# Editing a minibinder against a CYTH domain-containing protein

The target was a CYTH domain-containing protein from Oscillospiraceae: MEIERRWLVDRWPDLTPNTVLEMDQGYFAVRPAIRIRRETVVGGSTAYVLCFKGKGGLVREEIELELTSDHYHRLKAMLNKPMIQKEQRRFSLPGGLTLEVNSVDPQLDTGFFYAEVEFPDEASARSWTPGGELASYLSHEVTGQPGESMAAYWERTRT

The starting minibinder was: RLFRFRIDRDDFEFLFLDDDDDDDRIVRFAYDVLRMFFVDGSVSRADARRVLRFLQRYYFRRP

Here is the predicted structure of the unmutated complex.
Amino acid sequence: MEIERRWLVDRWPDLTPNTVLEMDQGYFAVRPAIRIRRETVVGGSTAYVLCFKGKGGLVREEIELELTSDHYHRLKAMLNKPMIQKEQRRFSLPGGLTLEVNSVDPQLDTGFFYAEVEFPDEASARSWTPGGELASYLSHEVTGQPGESMAAYWERTRT
Amino acid sequence: RLFRFRIDRDDFEFLFLDDDDDDDRIVRFAYDVLRMFFVDGSVSRADARRVLRFLQRYYFRRP
């Protein structure tokens, strides 16, 4: 299960990230979501993942399987569409939470930013409120809105 | 239509309405990928079962 809240934002936050990742990703299906993604930690290692996501907004069933580089590139070749390019920066929050901010396709007119926070349980997700400085930055919540998923973005931009 | 897929010793059944290209094509693709990676040893039996059971639950509500 994945429990997360999502916001639209328009810039990187004024915070120092603890991790920066470069990613590309693409979808074989959007209902359910079947996605492959390459995740490279800047200054670190690369991982490849195959992900299945179910229905839902705040709470969604998610299965993530690690791929070898060979399997990723074979699946990428089968997909044969321009991958979504994404930079993710991760920022520590109080209570052991992490703010993930994503810059999506900055080279394209469709490019945008979004932010997410993943929660350990539904109760903590529902009760959480951005603290002081983050309240204005995280003012446009889009959790559970169908057109605001990366799968929906893929579908409308890679047709 | 009733479709049955096998990973190792486990059978998985899917019932689809006569919407003939989308849902069964997605499940067949997922099965083919899982089977390919299962033979390679890059997907465990437990992980393959998790994915197929997930897909069963996803399509369970289909009339």

Every structure and every change in binding described here was predicted by computation, not measured.

Design 1. V33W/V43W/Y58Q edited the starting binder, the first parent. Binder V33 rested on target L75, loop residue V43 grazed target L65, and Y58 lay against target R31, P32, G54 and K55. A note on these edits: predicted binding went down. No reliable pose emerged, perhaps because the tryptophans were too bulky or glutamine could not replace the ring.

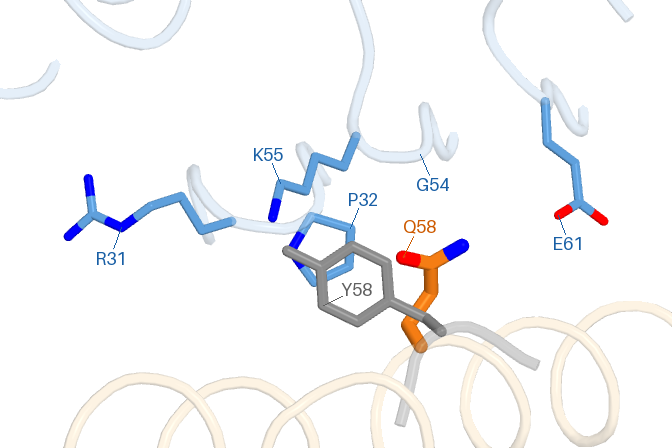
Y58Q is shown with the old side chain in gray, the new one in orange, and target R31, P32, G54, K55 and E61 in blue. Throughout, dashed lines are the polar contacts of just the one model drawn; the text counts only contacts that most of the models share.

Design 2. I26F/L34K changed the binder's first helix, where I26 met target A29 and L34 brushed target L65. The outcome was a predicted loss of binding. The binder's placement was uncertain; a larger ring, or a charge beside a nonpolar surface, may have fitted poorly.

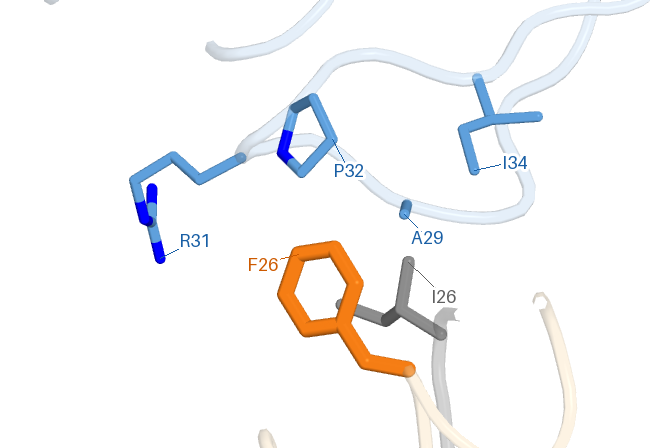
I26F is overlaid on the parent's pose, near target A29, R31, P32 and I34.

Design 3. In F37R/D40N/R50M, the old F37 had contacted target L67, H71 and L75, D40 had hydrogen-bonded to target H71, and R50 had leaned on target I63. Here, modelled binding worsened sharply. The pose was unresolved, and putting charged arginine between target leucines was one plausible cost.

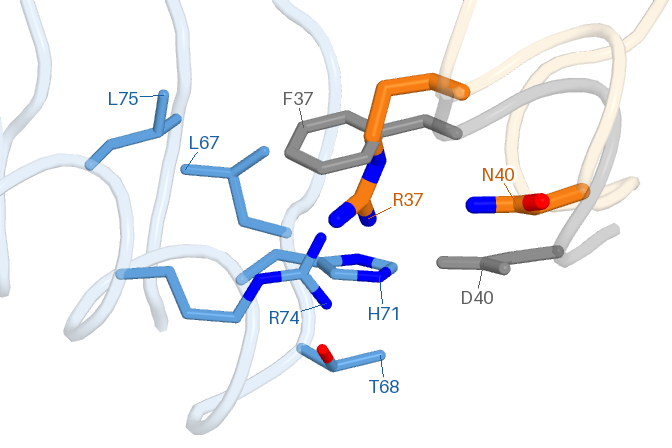
F37R/D40N is overlaid on the parent's pose, near target L67, H71, R74 and L75.

Design 4. F37H/R57Y replaced the same phenylalanine, along with the second-helix arginine that formed a salt bridge to target E61. Following these edits, the target was expected to be bound less well than by the parent. There was no dependable pose, but histidine's polarity or the missing positive charge could have mattered.

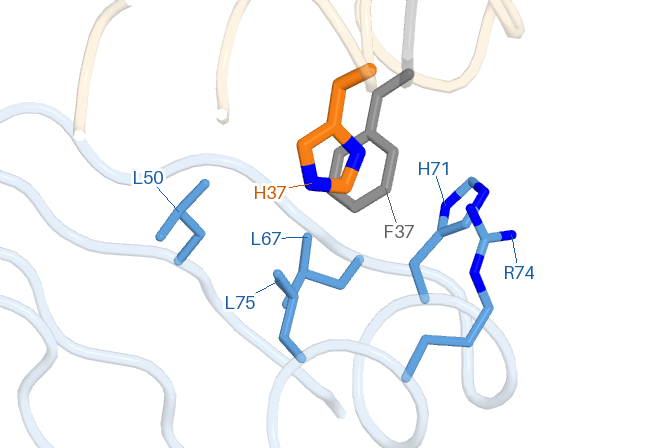
F37H is overlaid on the parent's pose, among target L50, L67, H71 and L75.

Design 5. R50L/F54T/Y58E ran along the binder's second helix. R50 touched target I63, F54 spanned target P32, F52, K53, G54, E61 and I63, and Y58 covered the target loops around P32 and K55. This variant was dropped, with far weaker predicted binding. It could not be placed reliably, possibly because removing both rings stripped away too much packing surface.

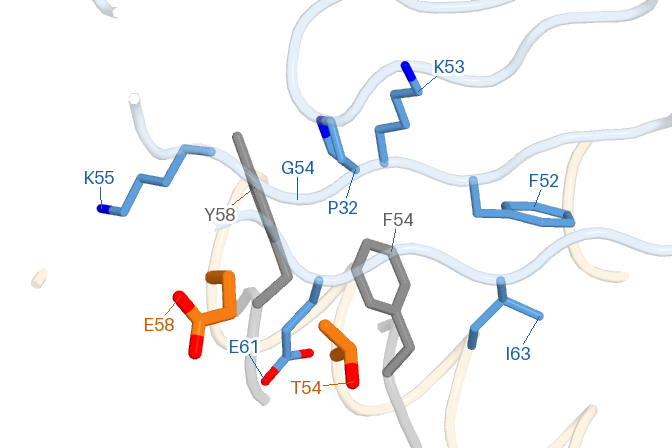
F54T/Y58E is shown with target P32, F52, K55, E61 and I63.

Design 6. In D32Q/Y59F/P63R, binder Y59 had rested on target P32, while D32 and P63 had no lasting target contact. Of note, computed binding fell. No trustworthy pose resulted, and the old contacts did not explain the loss.

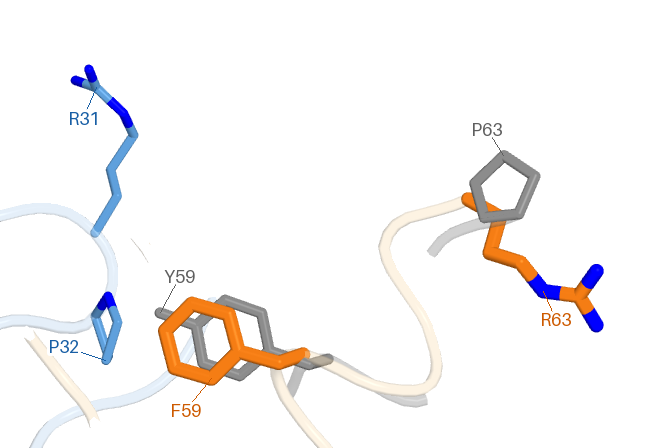
Y59F/P63R is shown with target R31 and P32.

Design 7. A30T/F54Y altered A30, which skimmed target F52, and F54, which lay across that residue and its neighbours. The result was a loss of predicted binding. The complex was left uncertain; each edit added bulk and a hydroxyl, which may have suited this nonpolar patch poorly.

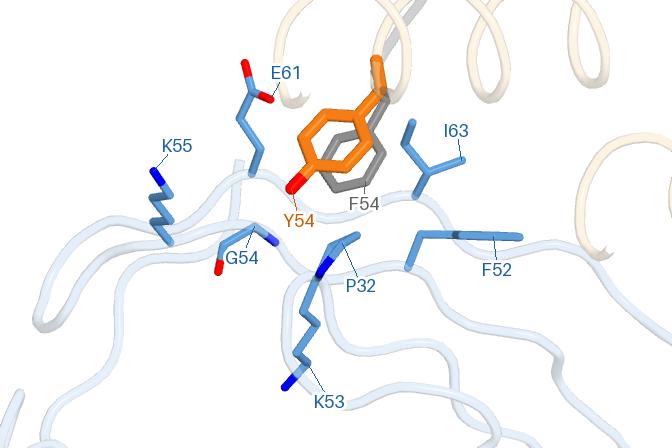
F54Y is shown with target P32, F52, K53, E61 and I63.

Design 8. R50H/V51L changed adjacent binder residues, R50 on target I63 and V51 on target F52 and L65. With this pair, modelled binding worsened greatly. No clear pose was found. Leucine may have crowded the valine's site, or histidine may have lacked arginine's reach.

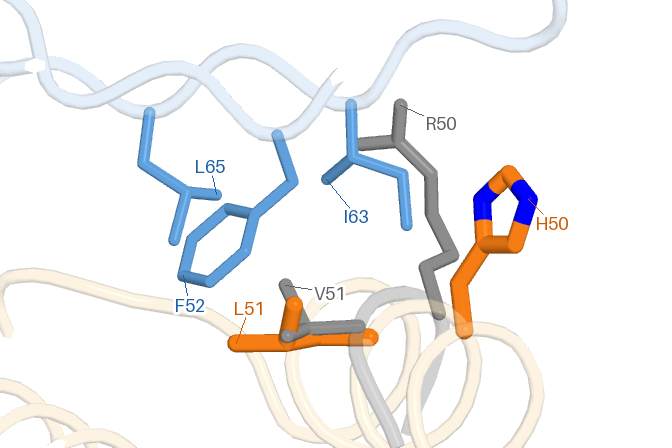
R50H/V51L is shown with target F52, I63 and L65.

Design 9. I26V/R57H/Y59F involved I26 on target A29, R57 paired with target E61, and Y59 on target P32. After these edits, the target was predicted to be held more weakly than by the parent. Without a firm pose, a shorter side chain at 26 and a lost salt bridge remained only possible causes.

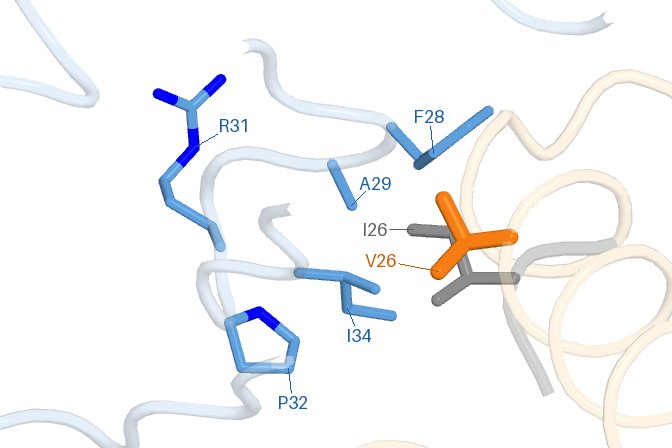
I26V is shown with target F28, A29, P32 and I34.

Design 10. D40S/R50Q/R61K replaced D40, hydrogen-bonded to target H71, R50, resting on target I63, and R61, close to the similarly charged target K55. The variant was discarded, as its computed binding was much poorer. Its placement was unreliable, though serine may have been too short to reach the histidine.

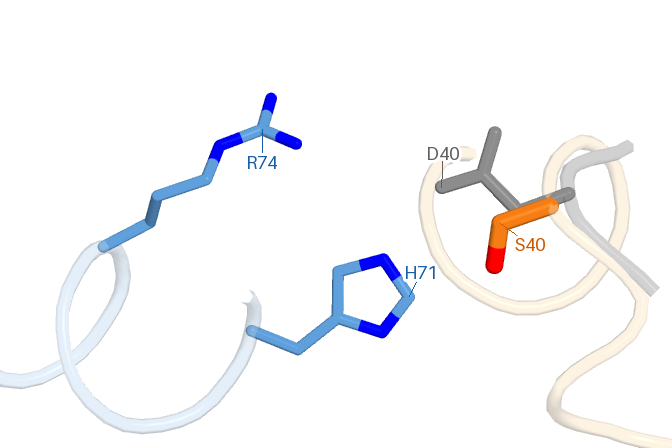
D40S is shown with target H71 and R74.

Design 11. F37L/Y59F exchanged the ring lying on target L67, H71 and L75 for leucine, and removed the hydroxyl from the tyrosine on target P32. A note on this pair: predicted binding went up greatly, and the design became the parent. L37 kept target L67 and H71 but let go of L75, and F59 stayed on target P32. Leucine may have fitted better while staying nonpolar, unlike the earlier arginine and histidine. Y59F had also appeared in weaker designs, but neither edit was tested alone, so neither could take the credit.

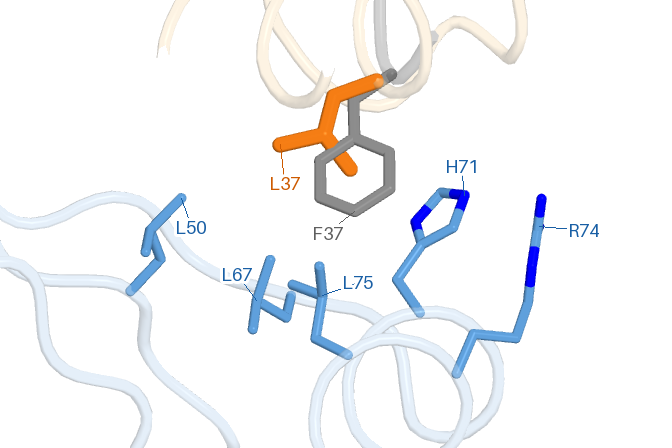
F37L is shown among target L50, L67, H71, R74 and L75.

Design 12. I26V/A30G trimmed I26, which in the new parent touched target A29 and P32, and A30, which grazed target I34 and F52. The outcome was a large predicted loss of binding. V26 kept both partners, G30 had no stable contact, and binder M36 now met target L75. Glycine may have loosened the helix, and both edits removed nonpolar surface.

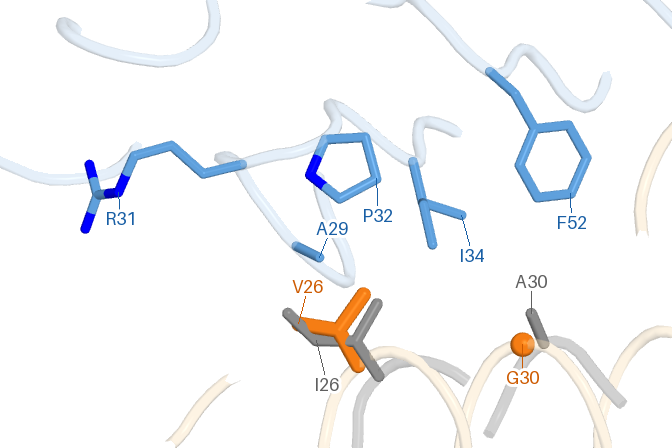
I26V/A30G is shown with target A29, P32, I34 and F52.

Design 13. In D40E/R45A/F54L, the parent's D40 had a hydrogen bond to target H71 and a salt bridge to target R74. R45 had no steady partner, and F54 spread over the patch around target F52. Here, modelled binding improved, and these edits were carried forward in a new parent. E40 kept both polar interactions, although it sat near the negative target D70, and A45 stayed free of the target. L54 touched only target K53, E61 and I63. Glutamate's reach or leucine's shape may have eased the fit, but the contacts alone did not explain the gain.

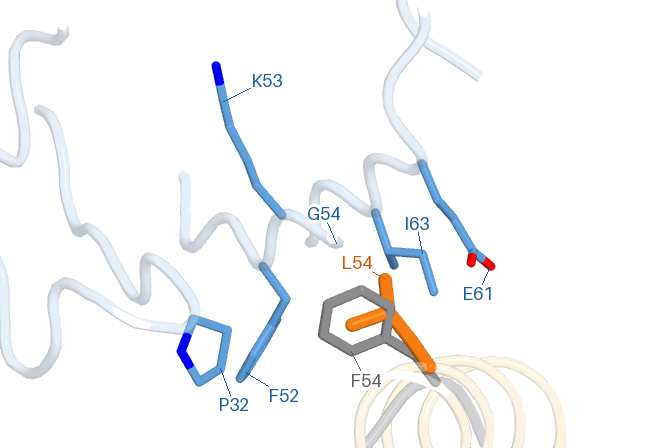
F54L is shown with target P32, F52, K53, G54, E61 and I63.

Design 14. R50D/L54G/F59M changed R50 on target I63, L54 on target K53, E61 and I63, and F59 on target P32. Following these edits, the target was expected to be bound far less well than by the parent. No convincing pose remained. Glycine probably cost packing and helix stability, and aspartate may have been repelled by target E61.

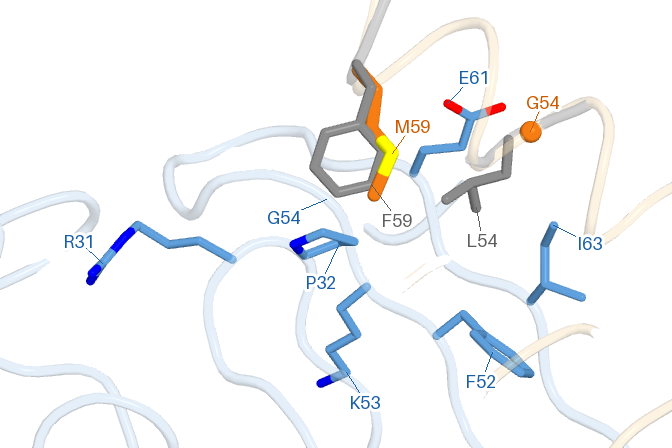
L54G/F59M is shown with target P32, K53, E61 and I63.

Design 15. V33T/E40D/S42G altered V33 on target L75, E40 linking target H71 and R74, and loop residue S42, also hydrogen-bonded to target H71. This variant was dropped, with much weaker predicted binding. T33 still met target L75, and D40 held target H71 but lacked the salt bridge. G42 lost the hydrogen bond and merely brushed target E66. The thinner polar network was a likely cost, although aspartate had reached target R74 in design 11, so its length alone was no explanation.

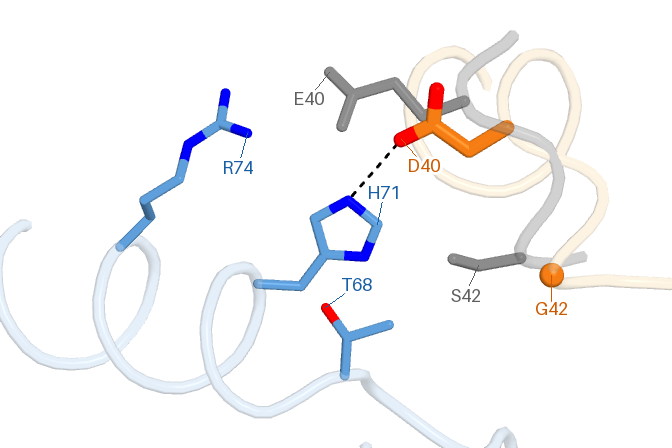
E40D/S42G is shown with target T68, H71 and R74.

Design 16. E40H/D47Y/R57N replaced charged binder residues: E40 at target H71 and R74, D47 against target L65, and R57 opposite target E61. Of note, computed binding fell steeply. The pose was undetermined, but the loss of the charges that formed the salt bridges could have contributed, as could tyrosine's bulk.

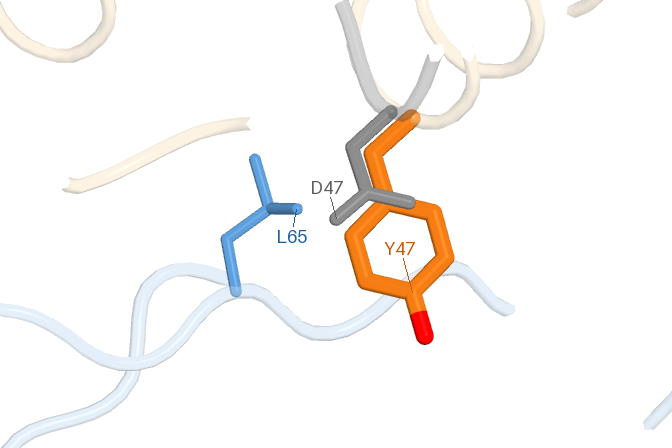
D47Y is shown with target L65.

Design 17. R50M/F59M put methionine in place of the arginine on target I63 and the phenylalanine on target P32. The result was a loss of predicted binding. Both methionines kept those partners, and binder L55 also reached target P32, so the contacts gave no clear reason. Arginine's charge or the flat ring against proline may have been missed.

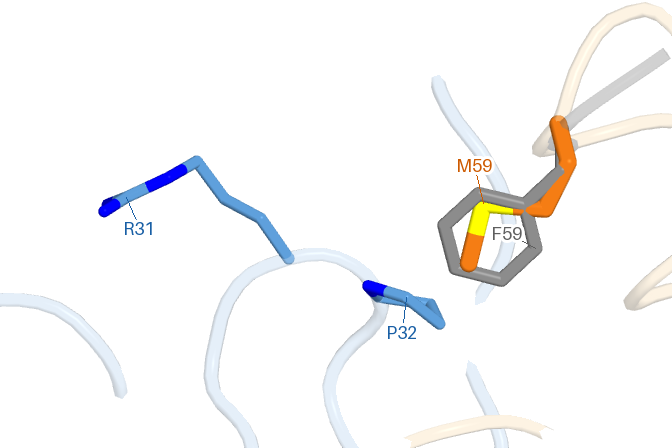
F59M is shown with target R31 and P32.

Design 18. E40Y/Y58D changed the glutamate engaging target H71 and R74 and the tyrosine covering target R31, P32, G54 and K55. After these edits, the target was predicted to be held far more weakly than by the parent. No credible pose emerged. Tyrosine could not supply a salt bridge, and aspartate probably covered too little of the loops.

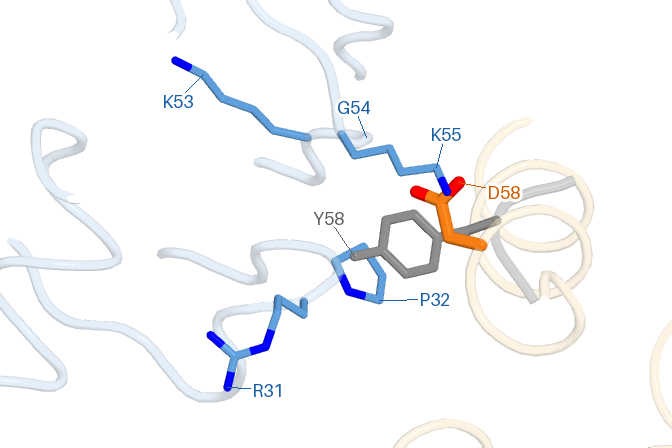
Y58D is shown with target R31, P32, G54 and K55.

The best overall was design 13, which carried F37L/D40E/R45A/F54L/Y59F, had a confidently modelled interface, and was predicted to bind far better than the start: RLFRFRIDRDDFEFLFLDDDDDDDRIVRFAYDVLRMLFVEGSVSAADARRVLRLLQRYFFRRP

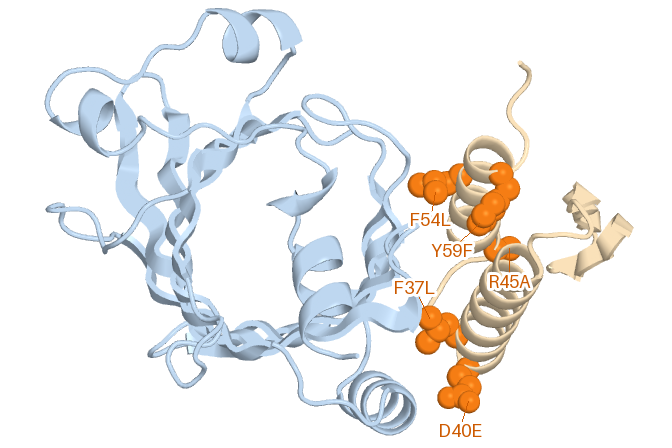
The whole final complex is shown with the target in pale blue, the binder in pale orange, and side chains that differ from the start as orange spheres.

On the binder's first helix, the predictions favored a nonpolar face: I26 and F29 against target F28, A29 and P32, V33 on target L75, L34 on target F52, and L37 on target L67 and H71. Beside that face, they favored an acidic E40 reaching target H71 and R74, with S42 also hydrogen-bonding to the histidine.

In the binder's loop and second helix, V43, D47, R50, V51 and L54 covered the target surface around F52, I63 and L65. The predictions also favored a positive R57 opposite target E61, and aromatic rings at binder positions 58 and 59 over target P32.

They disfavored designs with polar residues at binder positions 37 or 54, glycine in the helices, no acid at 40, no ring at 58, or replacements for R50 and R57. Because edits always came in groups, each of these preferences remained an inference.